Antibody variants against Treponema holo-[acyl-carrier-protein] synthase

A lysine projects from a helix of Treponema holo-[acyl-carrier-protein] synthase into an acidic patch on the starting antibody Fv. The site continues along that helix, through a loop and onto a strand. All structures here, and all gains, losses and ties, are computed rather than measured.

Target sequence: MVLGIGVDIVKVQRFNSWIQNRKLVERFFSAEEVKILDSKVGVAQSLAARFAAKEAFGKALGTGIRNFELKEVEVKKDSLGKPFLQVSGAAKKLCETVGVEKIHLSISHEKEYAVAFIVLETA

Starting antibody: VH: EVQLQQSGAELVKPGASVKLSCTASGFTSFNSAMHWVKQRPEQGLEWIGRIDLSDGEIKYDPKFQGKATITADTSSNAAYLQLSSLTSEDTAVYFCARRGKGPFYWGQGTLVTVSS VL: DIVLTQSPASLAVSLGQRATISCRASESINYGRFKQLHWYQQKPGQPPKLLIYRTSKLASGIPTRFSGSGSRTDFTLTINPVEADDVATYYCQQHQGFGLAFGGGTKLEIK

Numbering runs sequentially along each chain, not by an antibody scheme. Residues marked heavy-chain or light-chain belong to the antibody.

1. Does heavy-chain p.Thr28Asp/p.Phe30Ile with light-chain p.Tyr31Leu hold the target more firmly than the starting design? Yes, more firmly, the prediction says. In CDR-H1, heavy-chain Thr28 only grazes target Lys102, whereas aspartate forms a salt bridge. Heavy-chain Ile30 keeps the backbone hydrogen bond with target Glu101 and trades packing on Lys102 for greasy Val100 and Ile103. Light-chain Leu31 trades target Leu94 for Val98. Charge pairing and hydrophobic fit may both help, and all three swaps carry forward.

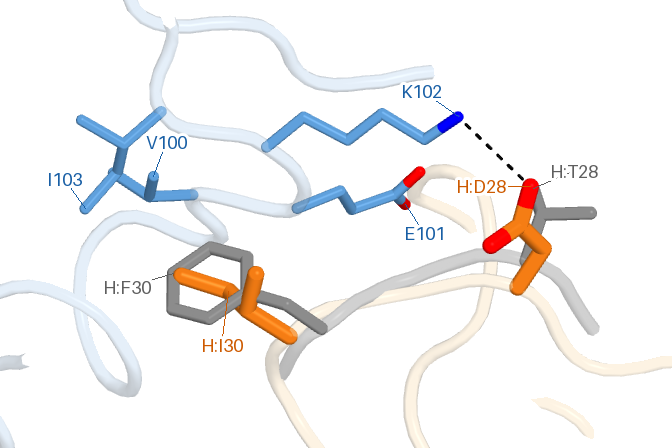
Heavy-chain p.Thr28Asp/p.Phe30Ile, with old side chains gray, new ones orange, and target Val100, Glu101, Lys102 and Ile103 blue. In every panel, a dashed line is a polar contact in that particular model; the text follows the consensus of the predictions, so the two can differ.

2. How would heavy-chain p.Asn31His/p.Lys101Tyr with light-chain p.Phe98Tyr change engagement? Predicted engagement weakens sharply, with no reliable pose. Beforehand, heavy-chain Asn31 skims target Glu96 and Val100, heavy-chain Lys101 makes a backbone hydrogen bond to target Glu101, and light-chain Phe98 lies against target Lys92, Lys93 and Glu96. Any of the swaps could be responsible.

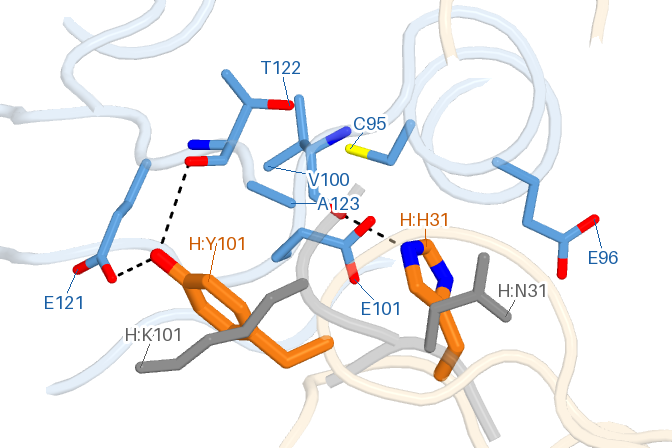
Heavy-chain p.Asn31His/p.Lys101Tyr near target Glu96, Val100, Glu101 and Ala123.

3. Does heavy-chain p.Ala33Tyr with light-chain p.Gln36Pro/p.His95Met damage the interface? No, predicted binding benefits. Heavy-chain Ala33 hardly reaches target Glu96, while tyrosine covers Lys92, Lys93 and Glu96. Light-chain Met95 keeps histidine's packing on target Thr97, adds Glu96, and makes backbone hydrogen bonds to Lys93 and Thr97. Light-chain Pro36 retains target Thr97 but loses glutamine's hold on Val98, and heavy-chain Arg50 loses its salt bridge to target Glu96. Fuller coverage of the helix seems to outweigh these losses, and all three swaps stay.

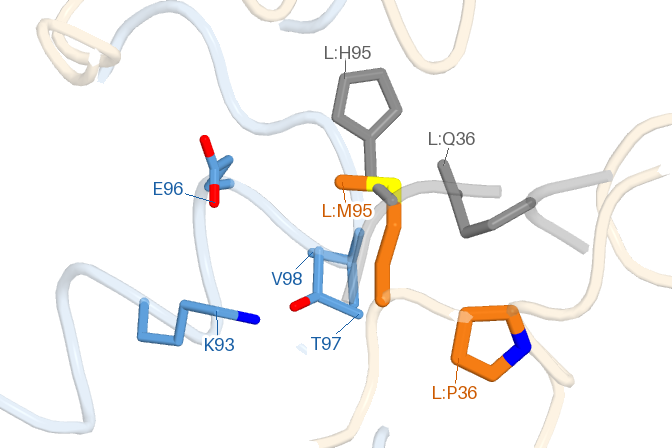
Light-chain p.Gln36Pro/p.His95Met beside target Lys93, Glu96, Thr97 and Val98.

4. Is heavy-chain p.Asn31Leu/p.Ser54Asp/p.Lys101Arg likely to gain or lose affinity? Likely neither; predicted affinity holds. Heavy-chain Leu31 replaces hydrogen bonds to the backbone of target Glu96 and Val100 with packing on those residues and Cys95. Heavy-chain Asp54 turns serine's hydrogen bond to target Lys92 into a salt bridge, while heavy-chain Arg101 loosens contact with target Ala123. These exchanges may cancel, and none is kept.

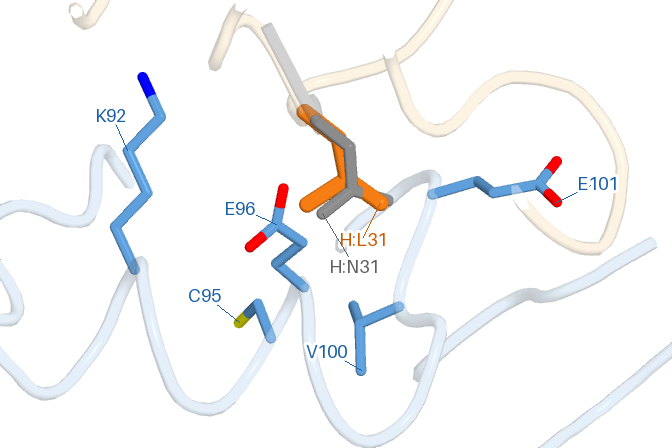
Heavy-chain p.Asn31Leu beside target Cys95, Glu96 and Val100.

5. Would heavy-chain p.Ile30Asn/p.Arg99Asp with light-chain p.Met95Leu grip more firmly than the best design so far? No, far less firmly in the model, which finds no convincing pose. Heavy-chain Ile30 sits against target Cys95, Val100 and Ile103, probably poor company for polar asparagine. Aspartate might be repelled where heavy-chain Arg99 meets target Glu96. Light-chain Met95 also packs there, so blame cannot be assigned.

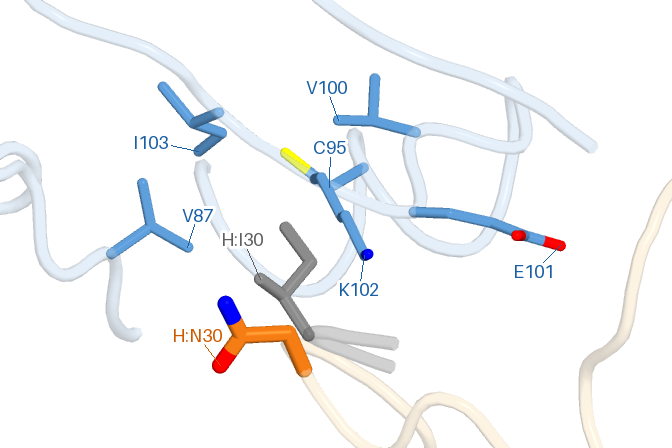
Heavy-chain p.Ile30Asn, laid onto the earlier design's pose, near target Cys95, Val100 and Ile103.

6. What would heavy-chain p.Ser32Asn/p.Gly100Arg with light-chain p.Gly97Glu do to engagement? Computed engagement drops steeply, leaving the pose uncertain. Originally, heavy-chain Ser32 hydrogen-bonds to target Lys92, heavy-chain Gly100 brushes target Glu101, and light-chain Gly97 bonds through its backbone to target Lys93. Every replacement is larger, so crowding is possible, though the contacts cannot confirm it.

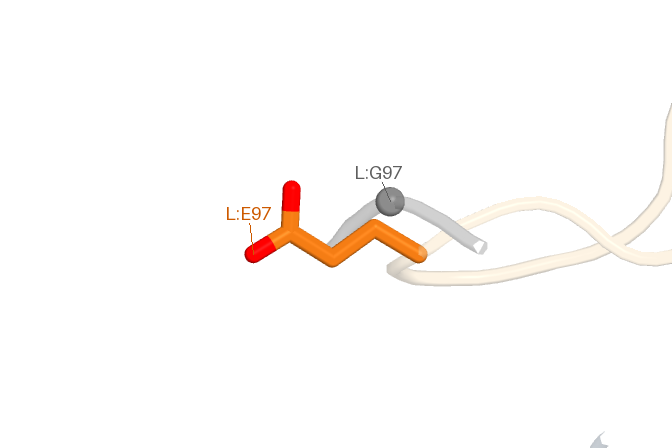
Light-chain p.Gly97Glu, with no target residue close enough to draw.

7. Does heavy-chain p.Asn31Tyr with light-chain p.Pro36Arg/p.Phe98Tyr harm the interface? Yes, predicted binding suffers badly, and no dependable pose emerges. Tyrosine may be too bulky where heavy-chain Asn31 bonds to the backbone of target Glu96 and Val100. However, light-chain Pro36, resting on target Thr97, changes too, and the swap at light-chain Phe98, now only grazing target Lys93, also appears in variant 2.

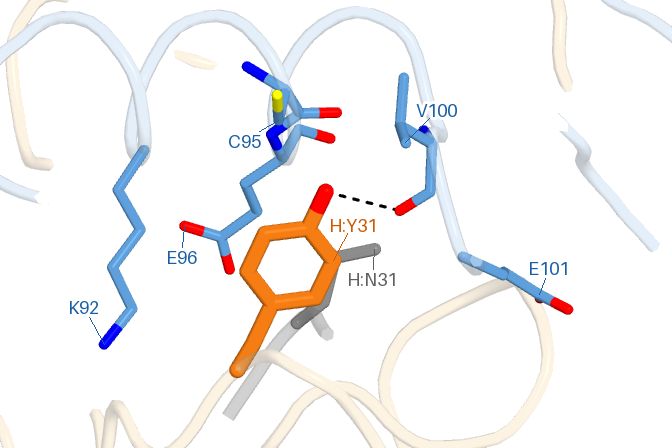
Heavy-chain p.Asn31Tyr near target Cys95, Glu96 and Val100.

8. Should heavy-chain p.Asp28Arg/p.Ser29His/p.Ser32Trp gain or lose affinity? It is predicted to lose a great deal. Heavy-chain Arg28 forfeits the salt bridge to target Lys102, as like charges would suggest. Heavy-chain His29 meets target Glu101 just as serine does. Heavy-chain Trp32 replaces the hydrogen bond to target Lys92 with packing on Val87, Lys92 and Cys95. Its bulk may displace the loop, since heavy-chain Ile30 loses target Cys95 and Val100.

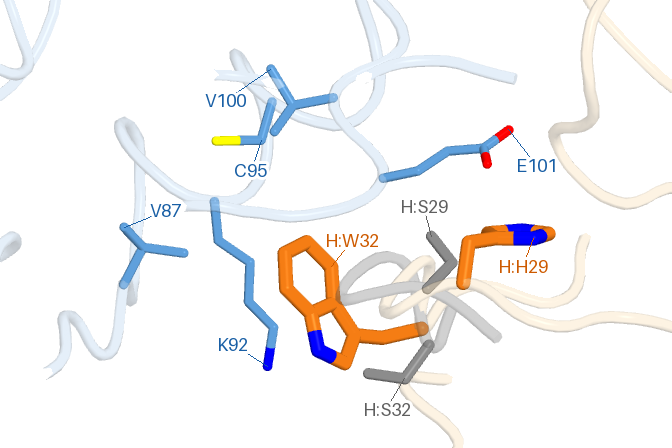
Heavy-chain p.Ser29His/p.Ser32Trp beside target Val87, Lys92, Cys95 and Glu101.

9. Does heavy-chain p.Ser32Gln/p.Asp52Asn with light-chain p.Gly97Arg bind more firmly than the best design so far? No, the prediction is much weaker, without a trustworthy pose. Heavy-chain Ser32 and Asp52 both hold target Lys92, and neutral asparagine cannot keep aspartate's salt bridge. Replacing light-chain Gly97 also puts a positive charge near target Lys93. Either electrostatics or crowding could explain the loss.

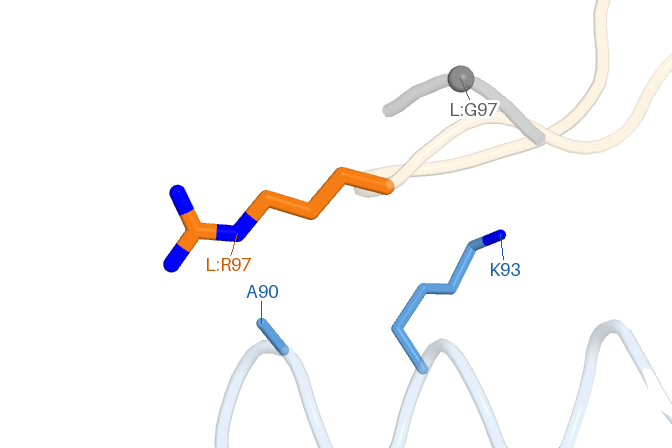
Light-chain p.Gly97Arg, laid onto the earlier design's pose, near target Ala90 and Lys93.

10. How does heavy-chain p.Asn31Leu/p.Arg99Ala/p.Gly100Ile alter engagement? It strengthens predicted engagement. Heavy-chain Leu31 exchanges hydrogen bonds for packing on target Cys95 and Glu96. In CDR-H3, heavy-chain Ala99 still touches target Glu96 but gives up arginine's hydrogen bonds to the backbone of Glu96 and Thr97. Heavy-chain Ile100, like glycine, only skims target Glu101, to which heavy-chain Lys101 gains a backbone hydrogen bond. The leucine also appears in the neutral variant 4, and the contacts do not fully explain this gain. All three swaps are kept.

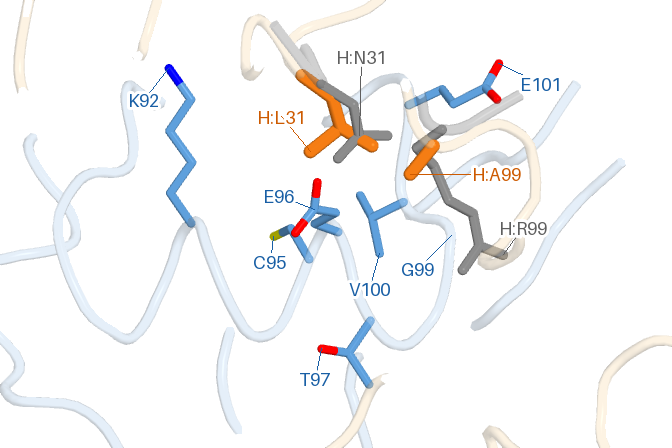
Heavy-chain p.Asn31Leu/p.Arg99Ala beside target Cys95, Glu96, Thr97 and Gly99.

11. Is the interface damaged by heavy-chain p.Ser32Gly/p.Ser54Lys with light-chain p.Leu31Ile? No, predicted binding holds. Both serines' hydrogen bonds to target Lys92 disappear, but heavy-chain Asp55 and Glu57 form salt bridges to it, perhaps compensating. Light-chain Ile31 keeps target Leu94 and Thr97 and trades Thr63 for Val98. The best design so far stands.

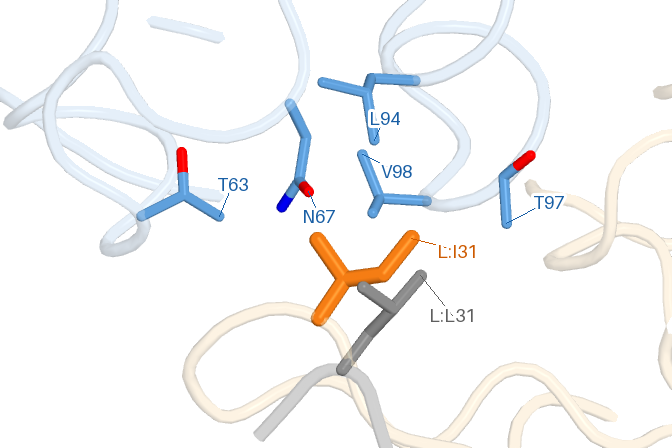
Light-chain p.Leu31Ile among target Thr63, Leu94, Thr97 and Val98.

12. Would affinity rise or fall with heavy-chain p.Asp28Glu/p.Lys101Asp and light-chain p.Gly97Leu? Probably neither, as modelled. Heavy-chain Glu28 loses the salt bridge to target Lys102. Heavy-chain Asp101 keeps its contacts with target Glu101 and Ala123 and adds Thr122; a hydrogen bond made through the backbone can survive charge reversal. Light-chain Leu97 reaches target Asn67, whereas glycine grazes Lys93. Nothing carries forward.

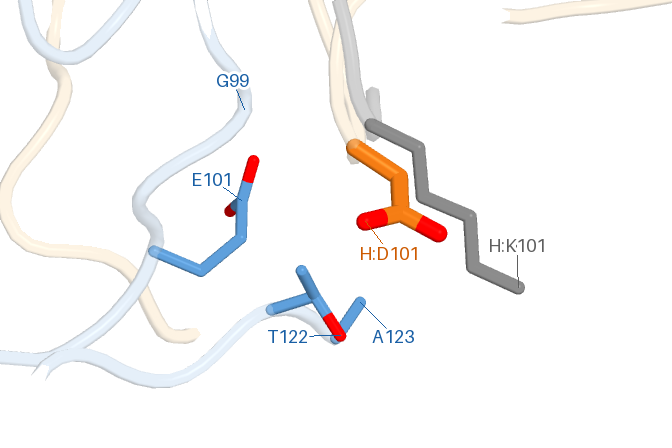
Heavy-chain p.Lys101Asp beside target Glu101, Thr122 and Ala123.

13. Is the target held more firmly with heavy-chain p.Leu31Phe/p.Tyr33Glu and light-chain p.Phe34Tyr? No, far less firmly by prediction, and the pose is unresolved. Glutamate removes the ring that heavy-chain Tyr33 lays on target Lys92 and Glu96, and may repel the latter. Phenylalanine may overfill heavy-chain Leu31's place against target Cys95. Light-chain Phe34, on target Thr63 and Val98, gains a hydroxyl whose effect cannot be separated.

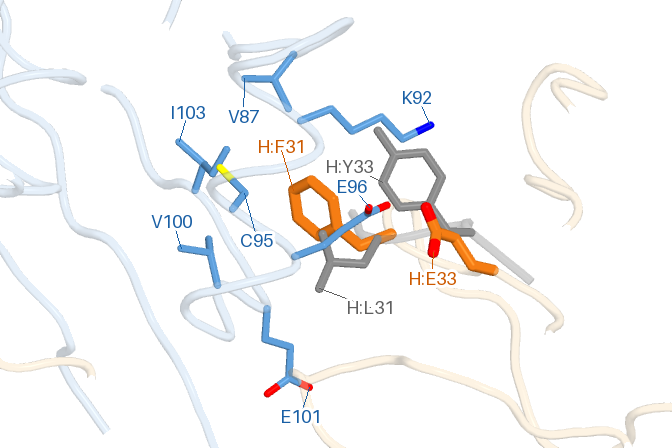
Heavy-chain p.Leu31Phe/p.Tyr33Glu near target Lys92, Cys95 and Glu96.

14. How would engagement respond to heavy-chain p.Asp28Glu/p.Leu31Val/p.Tyr33Trp? Predicted engagement is about unchanged. Heavy-chain Glu28 keeps the salt bridge to target Lys102 this time, and heavy-chain Val31 preserves packing on target Cys95 and Glu96. Heavy-chain Trp33 covers target Lys92 and Glu96 and adds Lys93, although heavy-chain Ser32 and Ser54 release target Lys92. Similar chemistry seems to do similar work, and the swaps are not adopted.

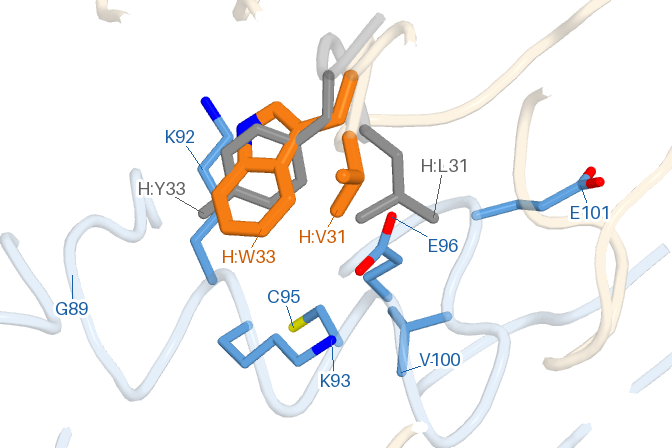
Heavy-chain p.Leu31Val/p.Tyr33Trp beside target Lys92, Lys93, Cys95 and Glu96.

The overall best is variant 10, which also carries the swaps of variants 1 and 3. It is predicted to bind far better than the starting design, with a confidently modelled interface.

Final antibody: VH: EVQLQQSGAELVKPGASVKLSCTASGFDSILSYMHWVKQRPEQGLEWIGRIDLSDGEIKYDPKFQGKATITADTSSNAAYLQLSSLTSEDTAVYFCARAIKGPFYWGQGTLVTVSS VL: DIVLTQSPASLAVSLGQRATISCRASESINLGRFKPLHWYQQKPGQPPKLLIYRTSKLASGIPTRFSGSGSRTDFTLTINPVEADDVATYYCQQMQGFGLAFGGGTKLEIK

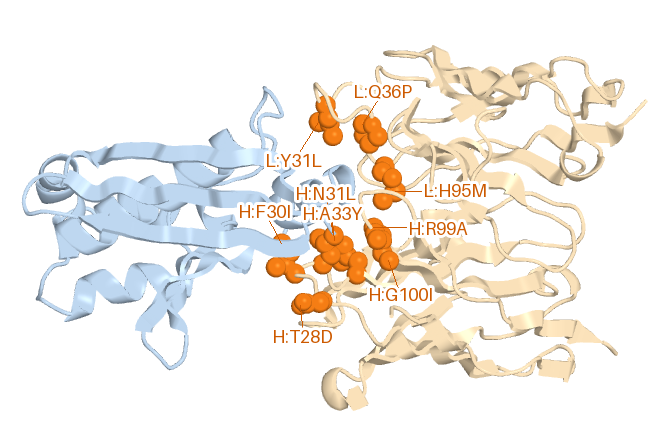
The final complex, with the target pale blue, the antibody pale orange, and side chains that differ from the start as orange spheres.

Because swaps come in groups, preferences at single positions remain inferences. The predictions favor a CDR-H1 spanning the target's helix and strand: an acid at heavy-chain 28 near target Lys102, isoleucine at 30 against Cys95 and Ile103 with a backbone bond to Glu101, an aliphatic side chain at 31, a small one at 32, and an aromatic at 33 over Lys92 and Glu96. They also favor acidic CDR-H2 partners for target Lys92, and nonpolar light-chain residues at 31, 34, 36 and 95 around target Thr97 and Val98. Alanine suffices at heavy-chain 99.

The predictions argue against rings at heavy-chain 31, anything larger than serine at 32, arginine at 28, asparagine at 30 or 52, and acids at 33 or 99 facing target Glu96. Charged residues at light-chain 97 and tyrosine at light-chain 98 are also suspect, though each appears only alongside other doubtful swaps.